A nanobody against maleate cis-trans isomerase

The target is maleate cis-trans isomerase from a Deltaproteobacteria bacterium.

Target sequence: MKLIGLISPNLSEDTLVDVYKILPEGIRIEGRALQVGTYTDSEFHRVEQSFADIVRDLARHPLDFLMVTGELFLSYKGPGSDRQVLELVKRMTPVPASTVLTAVVNGLRALGTRRVVMASPFPEDQDARLMRFLAHEGIEVVAHRCLGYENSTVIWTLPPETAYELASPLLREHPEVDGLYMPCNKWRTLSVIDRIEREFGKPVVTNTQAWVWEALRGMGMAKPILGYGRLLSSLKGMD

Starting nanobody, numbered sequentially along the chain: QVQLQESGGGLVQAGGSLRLSCAASGNTRSIKHMGWYRQAPGKEREFVAAINSNGGTDYADSVKGRFTISRDNAKNTVYLQMNSLKPEDTAVYYCASSPSNYWGQGTQVTVSS

In silico complex, binder last:
Amino acid sequence: MKLIGLISPNLSEDTLVDVYKILPEGIRIEGRALQVGTYTDSEFHRVEQSFADIVRDLARHPLDFLMVTGELFLSYKGPGSDRQVLELVKRMTPVPASTVLTAVVNGLRALGTRRVVMASPFPEDQDARLMRFLAHEGIEVVAHRCLGYENSTVIWTLPPETAYELASPLLREHPEVDGLYMPCNKWRTLSVIDRIEREFGKPVVTNTQAWVWEALRGMGMAKPILGYGRLLSSLKGMD
Amino acid sequence: QVQLQESGGGLVQAGGSLRLSCAASGNTRSIKHMGWYRQAPGKEREFVAAINSNGGTDYADSVKGRFTISRDNAKNTVYLQMNSLKPEDTAVYYCASSPSNYWGQGTQVTVSS
Repeated sequence: MKLIGLISPNLSEDTLVDVYKILPEGIRIEGRALQVGTYTDSEFHRVEQSFADIVRDLARHPLDFLMVTGELFLSYKGPGSDRQVLELVKRMTPVPASTVLTAVVNGLRALGTRRVVMASPFPEDQDARLMRFLAHEGIEVVAHRCLGYENSTVIWTLPPETAYELASPLLREHPEVDGLYMPCNKWRTLSVIDRIEREFGKPVVTNTQAWVWEALRGMGMAKPILGYGRLLSSLKGMD
Repeated sequence: QVQLQESGGGLVQAGGSLRLSCAASGNTRSIKHMGWYRQAPGKEREFVAAINSNGGTDYADSVKGRFTISRDNAKNTVYLQMNSLKPEDTAVYYCASSPSNYWGQGTQVTVSS
């Protein structure tokens, strides 16, 4: 059995349901929530103060990998702040670790995508920060659409069709882009990835898809996973 | 409880090599990952290298290509081969294990210019 430590801004059954739809058998999650309220700098600063204690608590478990999600928390201090978070984790434990932002960038690069459209549930100011982070990593967001939700509580109740309906016009309007990025672990995007890829012929990267892909690679468990897009089907096993 | 004991530190000229060892004892079957850290005077302890139970490795950017971590599971020992040493590598080197983050007492490495 393998155990992933998962630190997330907010953690609920719907988050885990989607993760377990794509995880291979024999992998379990030990999760911790940062308990982010609204998407504000004061909330991100508040949860940052407890982050090290949460890592220390998780590291008491026999983790095979530690994943930090929360792209808004990870990037609120500007480009490079996600790396500072990962460096802190690495100072505290020898457990292999990554962040969802590292995973998304690695996933986009692995699929050869440099120019994307972005569909998100976030407010404009948060999307602007994400776009600035991606630009610093060499990923251009050519256009974006967002839903303006200031917290995750409502986002998980949105049907997957909401994500498809937001993303489809972007892809039609921008045939020149290499792919689509859809952030947020609480946004139900997983079930529409294959449909979007088939319809538009372009790869889709989501937060949940990417961090699972990253963790499986980091644990040496990289076997193709079908039904959830090119990134997960591109996984190659060590056997 | 796990006890970790480092050895192999010392004084070496820049460009030289050292090999550190960390022997684990106690409840060693609970150990999944082992790693090396270092702390120079007046600085925070920093990550150097780690090796997981499957043999996968990770390195700090500052040591990639120069340092190699390896593990002998039968002896419950992890090694750090340090090549092309620089004065900046001067530090106390600590071994760590997971879970529960046990730490050794450290071994001094001094690289003279």

All structures and binding changes described here come from computation, not from experiment.

The first candidate, G35E, is predicted to diminish binding sharply. Gly35 in the binder's CDR1 only grazes the target's Pro94, and with glutamate there the complex cannot be placed reliably. A charged side chain probably finds neither room nor a partner beside this nonpolar ring.

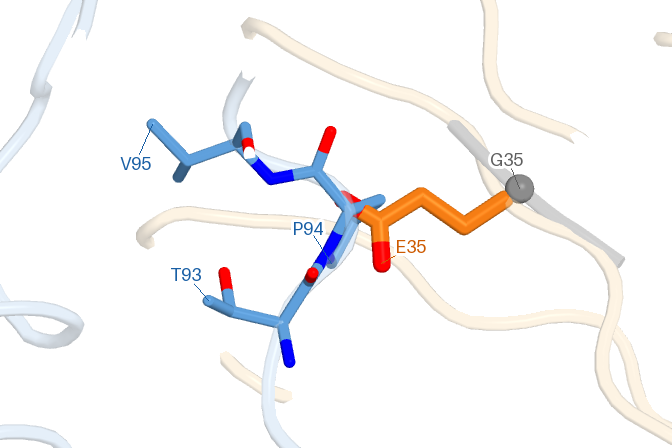
G35E laid onto the earlier design's pose near Thr93, Pro94 and Val95, with the old side chain gray, the new one orange and target residues blue. The close-ups each come from a single predicted structure, whose polar contacts are dashed; a bond that most other predictions lack is treated as absent in the text.

Pairing S97R with P99H in CDR3 diminishes predicted binding. Ser97 lies at the edge of the target's Pro94, while Pro99 rests against its loop residues His61 and Pro62. The variant's position is uncertain, and neither enlargement can be blamed alone.

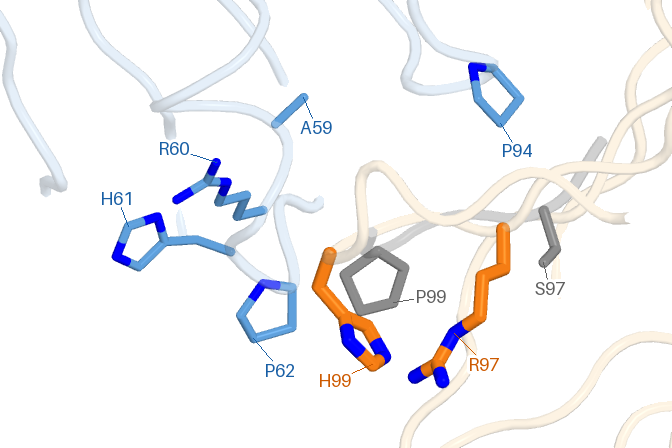
S97R and P99H with target residues Ala59 to Pro62 and Pro94.

K32R, in CDR1, is predicted to diminish binding. Lys32 lies against the target's Pro62 and forms a salt bridge with its Asp64. Arginine keeps the charge but yields no dependable complex, which suggests that lysine's slimmer tip matters too.

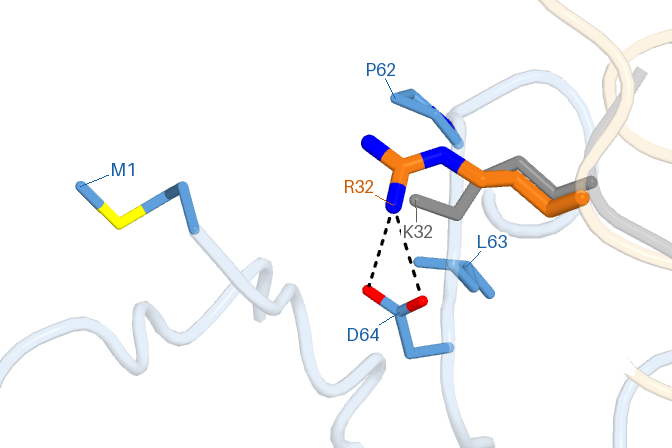
K32R with target residues Met1, Pro62, Leu63 and Asp64.

With N52G and S98D together, predicted binding diminishes greatly. Asn52 in CDR2 brushes the target's Pro96 and Gly218, and Ser98 in CDR3 sits against Pro94. No clear arrangement emerges for the variant. Burying aspartate beside proline could be costly, though the glycine may contribute.

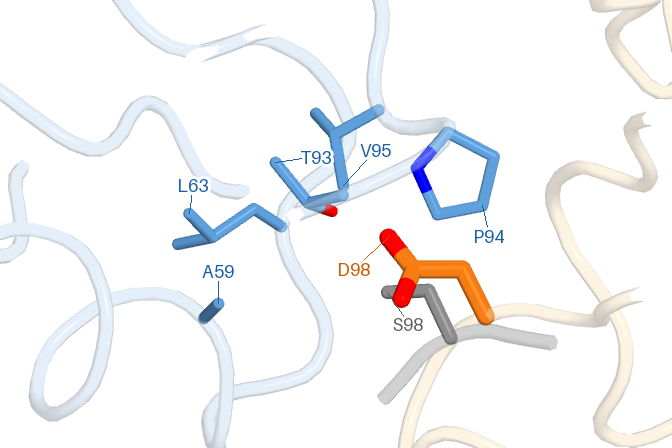
S98D with target residues Ala59, Leu63 and Thr93 to Val95.

S100P is expected to diminish binding. The binder's Ser100 makes a backbone-to-backbone hydrogen bond with Ala59, in a target helix. Proline lacks an amide hydrogen and restricts the chain, either of which might explain why the modelled complex becomes uncertain.

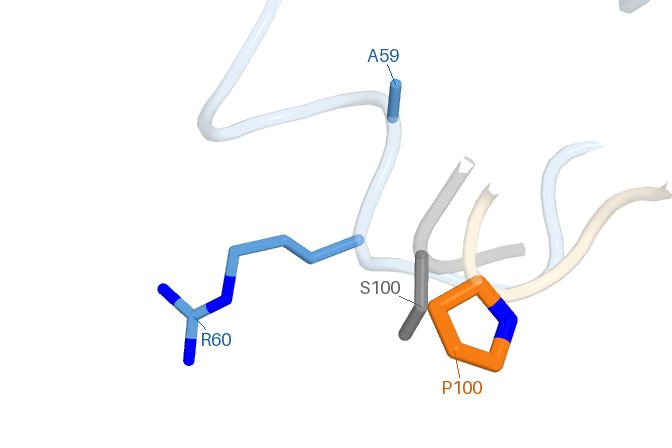
S100P with target residues Ala59 and Arg60.

N52S is predicted to boost binding and becomes the running best. Serine keeps asparagine's faint contact with the target's Pro96 and drops the one with Gly218. No new bond accounts for the gain, though a smaller residue may let CDR2 settle more easily.

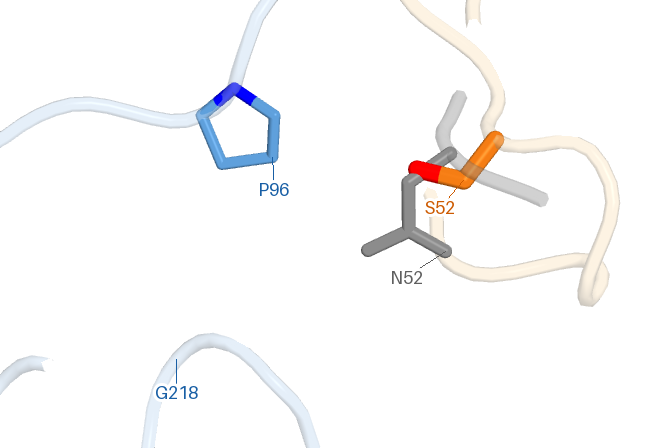
N52S with target residues Pro96 and Gly218.

Adding D58R in CDR2 boosts predicted binding, and the edit is carried forward. Asp58 forms a salt bridge with the target's Lys90. Arginine instead donates a hydrogen bond to the backbone of Pro94 and lies against Pro96, while the binder's Ala50 eases away from Pro94. Reaching this proline-rich loop appears to be worth more than the lost charge pair.

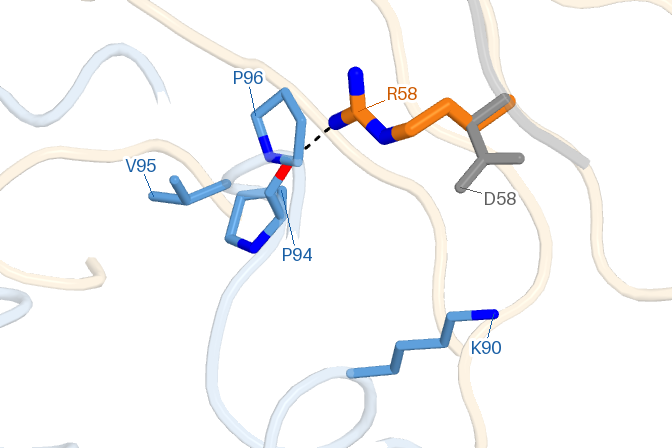
D58R with target residues Lys90, Pro94, Val95 and Pro96.

S98W is predicted to diminish binding severely. Ser98 fits against the target's Pro94, whereas the tryptophan variant finds no convincing placement. Aromatic rings often stack well on proline, but this spot seems too cramped for one.

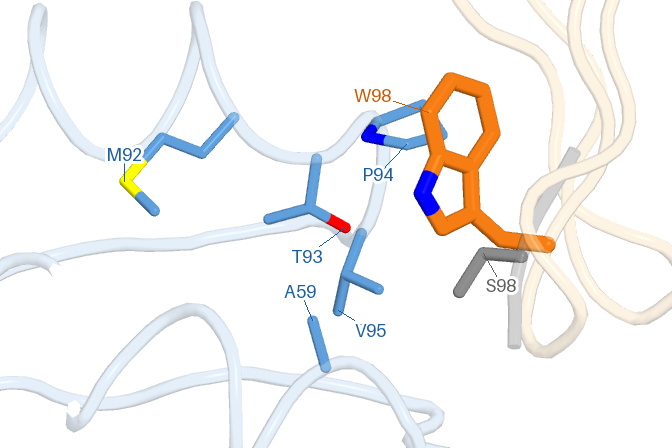
S98W with target residues Ala59 and Met92 to Val95.

The combination of S52N and N54G diminishes predicted binding. In the running best, Ser52 and Asn54 lightly touch the target's Pro96 and Met219, respectively. Neither replacement keeps a stable contact, and the binder's His33 stops packing against the target's Asp64. Undoing the earlier gain at position 52 may be part of the cost, but the glycine's share is unknown.

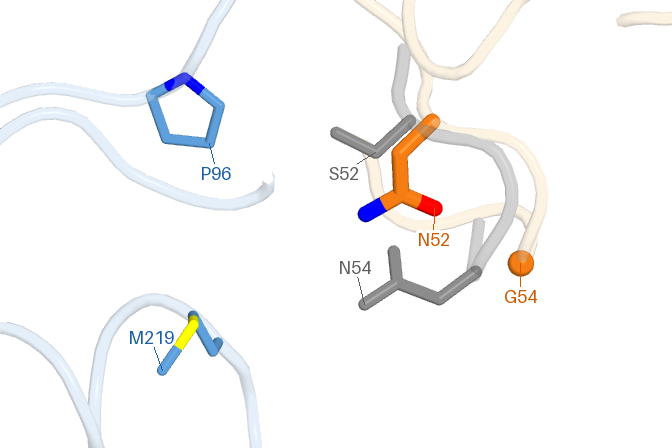
S52N and N54G with target residues Pro96 and Met219.

For H33V with R58F, the prediction is greatly diminished binding. His33 in CDR1 bridges two target loops, hydrogen bonding to the backbone of Leu63 and nestling against Asp64, Pro94, Val95 and Pro96. Neither valine nor phenylalanine can supply the side-chain hydrogen bonds of His33 and Arg58. That plausibly explains the unresolved complex, although the two effects cannot be separated.

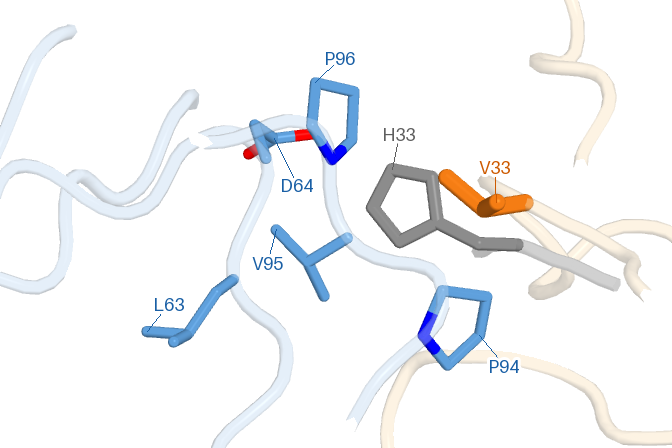
H33V with target residues Leu63, Asp64 and Pro94 to Pro96.

R58N is predicted to diminish binding by a wide margin. Asparagine gives up arginine's hold on the target's Pro94 and Pro96 and merely skims Lys90. The binder's Ala50 regains its packing against Pro94, without making up the loss. Asparagine seems too short for arginine's role, and it lacks the charge for aspartate's salt bridge.

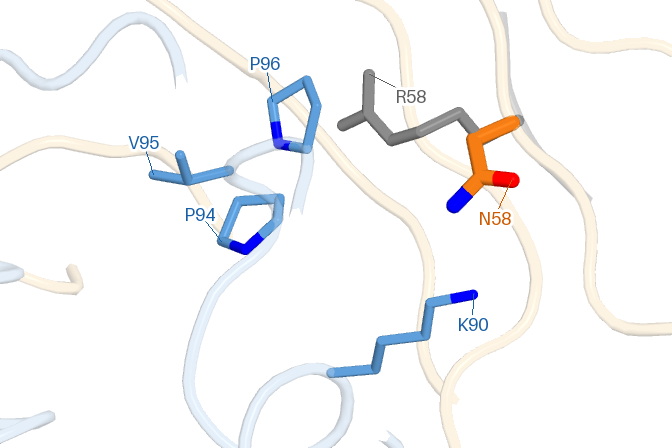
R58N with target residues Lys90 and Pro94 to Pro96.

Predicted binding diminishes steeply with P99L. Leucine still meets the target's His61 and Pro62, and the binder's Lys32 and His33 gain hydrogen bonds to the backbones of Pro62 and Asp64, respectively. However, the binder's Ser98 no longer packs against Pro94. These contacts hardly explain so large a drop; proline's rigidity may be what keeps CDR3 in shape.

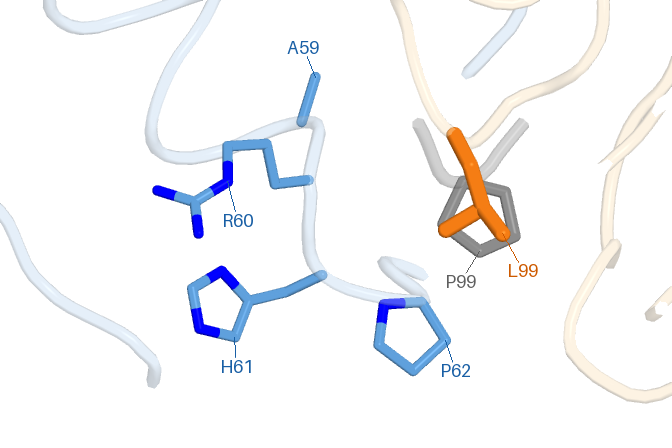
P99L with target residues Ala59 to Pro62.

A50I together with P99T is expected to diminish binding strongly. Ala50 in CDR2 just reaches the target's Pro94, and Pro99 sits against His61 and Pro62. The variant has no trustworthy binding geometry. Crowding by isoleucine and loosening of CDR3 are both possible causes.

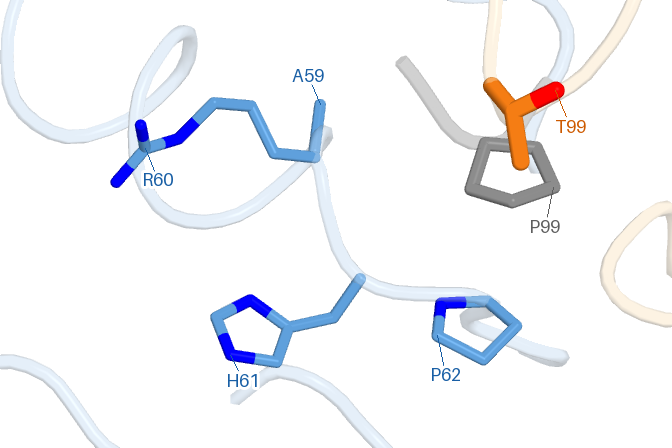
P99T with target residues Ala59 to Pro62.

S98A with S100G is predicted to boost binding, and this candidate becomes the running best. Alanine preserves the packing against the target's Pro94, and glycine keeps the backbone hydrogen bond with Ala59. The unchanged contacts leave the gain unexplained. A methyl group may suit proline better than a hydroxyl does, or glycine may relax the loop, but neither edit is tested alone.

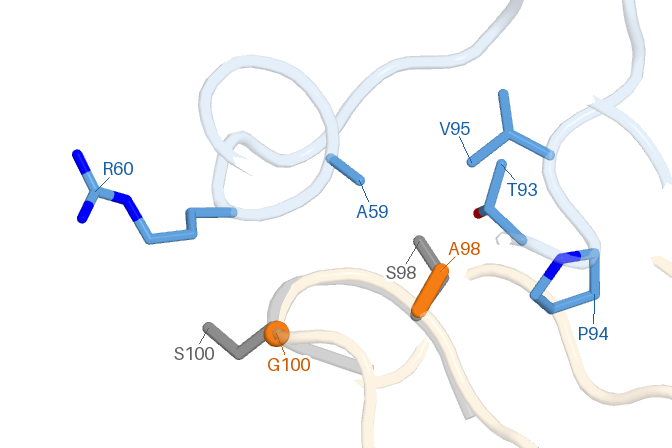
S98A and S100G with target residues Ala59, Arg60 and Thr93 to Val95.

The best design overall carries N52S, D58R, S98A and S100G. It is predicted to bind far better than the starting nanobody, and its interface is modelled with confidence.

Final sequence: QVQLQESGGGLVQAGGSLRLSCAASGNTRSIKHMGWYRQAPGKEREFVAAISSNGGTRYADSVKGRFTISRDNAKNTVYLQMNSLKPEDTAVYYCASAPGNYWGQGTQVTVSS

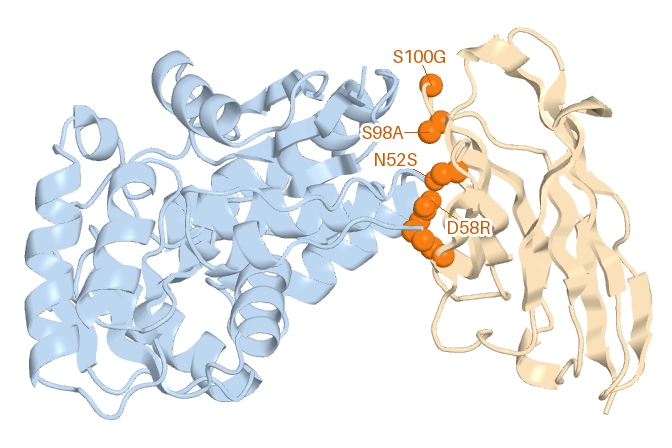
The whole final complex, with the target pale blue, the binder pale orange and side chains that differ from the start as orange spheres.

The predictions favor a binder that fits closely over the target's His61 to Asp64 and Thr93 to Pro96 loops and bonds to their exposed backbone. On the binder, that means lysine at 32 for the salt bridge to Asp64, histidine at 33 to span both loops, and arginine at 58 to reach Pro94 and Pro96. Framework Tyr37 bonds to the backbone of the target's Lys90 and Thr93, and framework Glu44 pairs with its Arg91, though neither is tested by an edit.

Elsewhere the predictions favor small side chains: glycine at 35, serine at 52, and alanine at 98 together with glycine at 100, on either side of a retained Pro99. They argue against bulk or charge at 35 and 98 beside the target's Pro94, against asparagine at 58, against replacing Pro99, and against proline at 100, where the backbone bonds to the target's Ala59.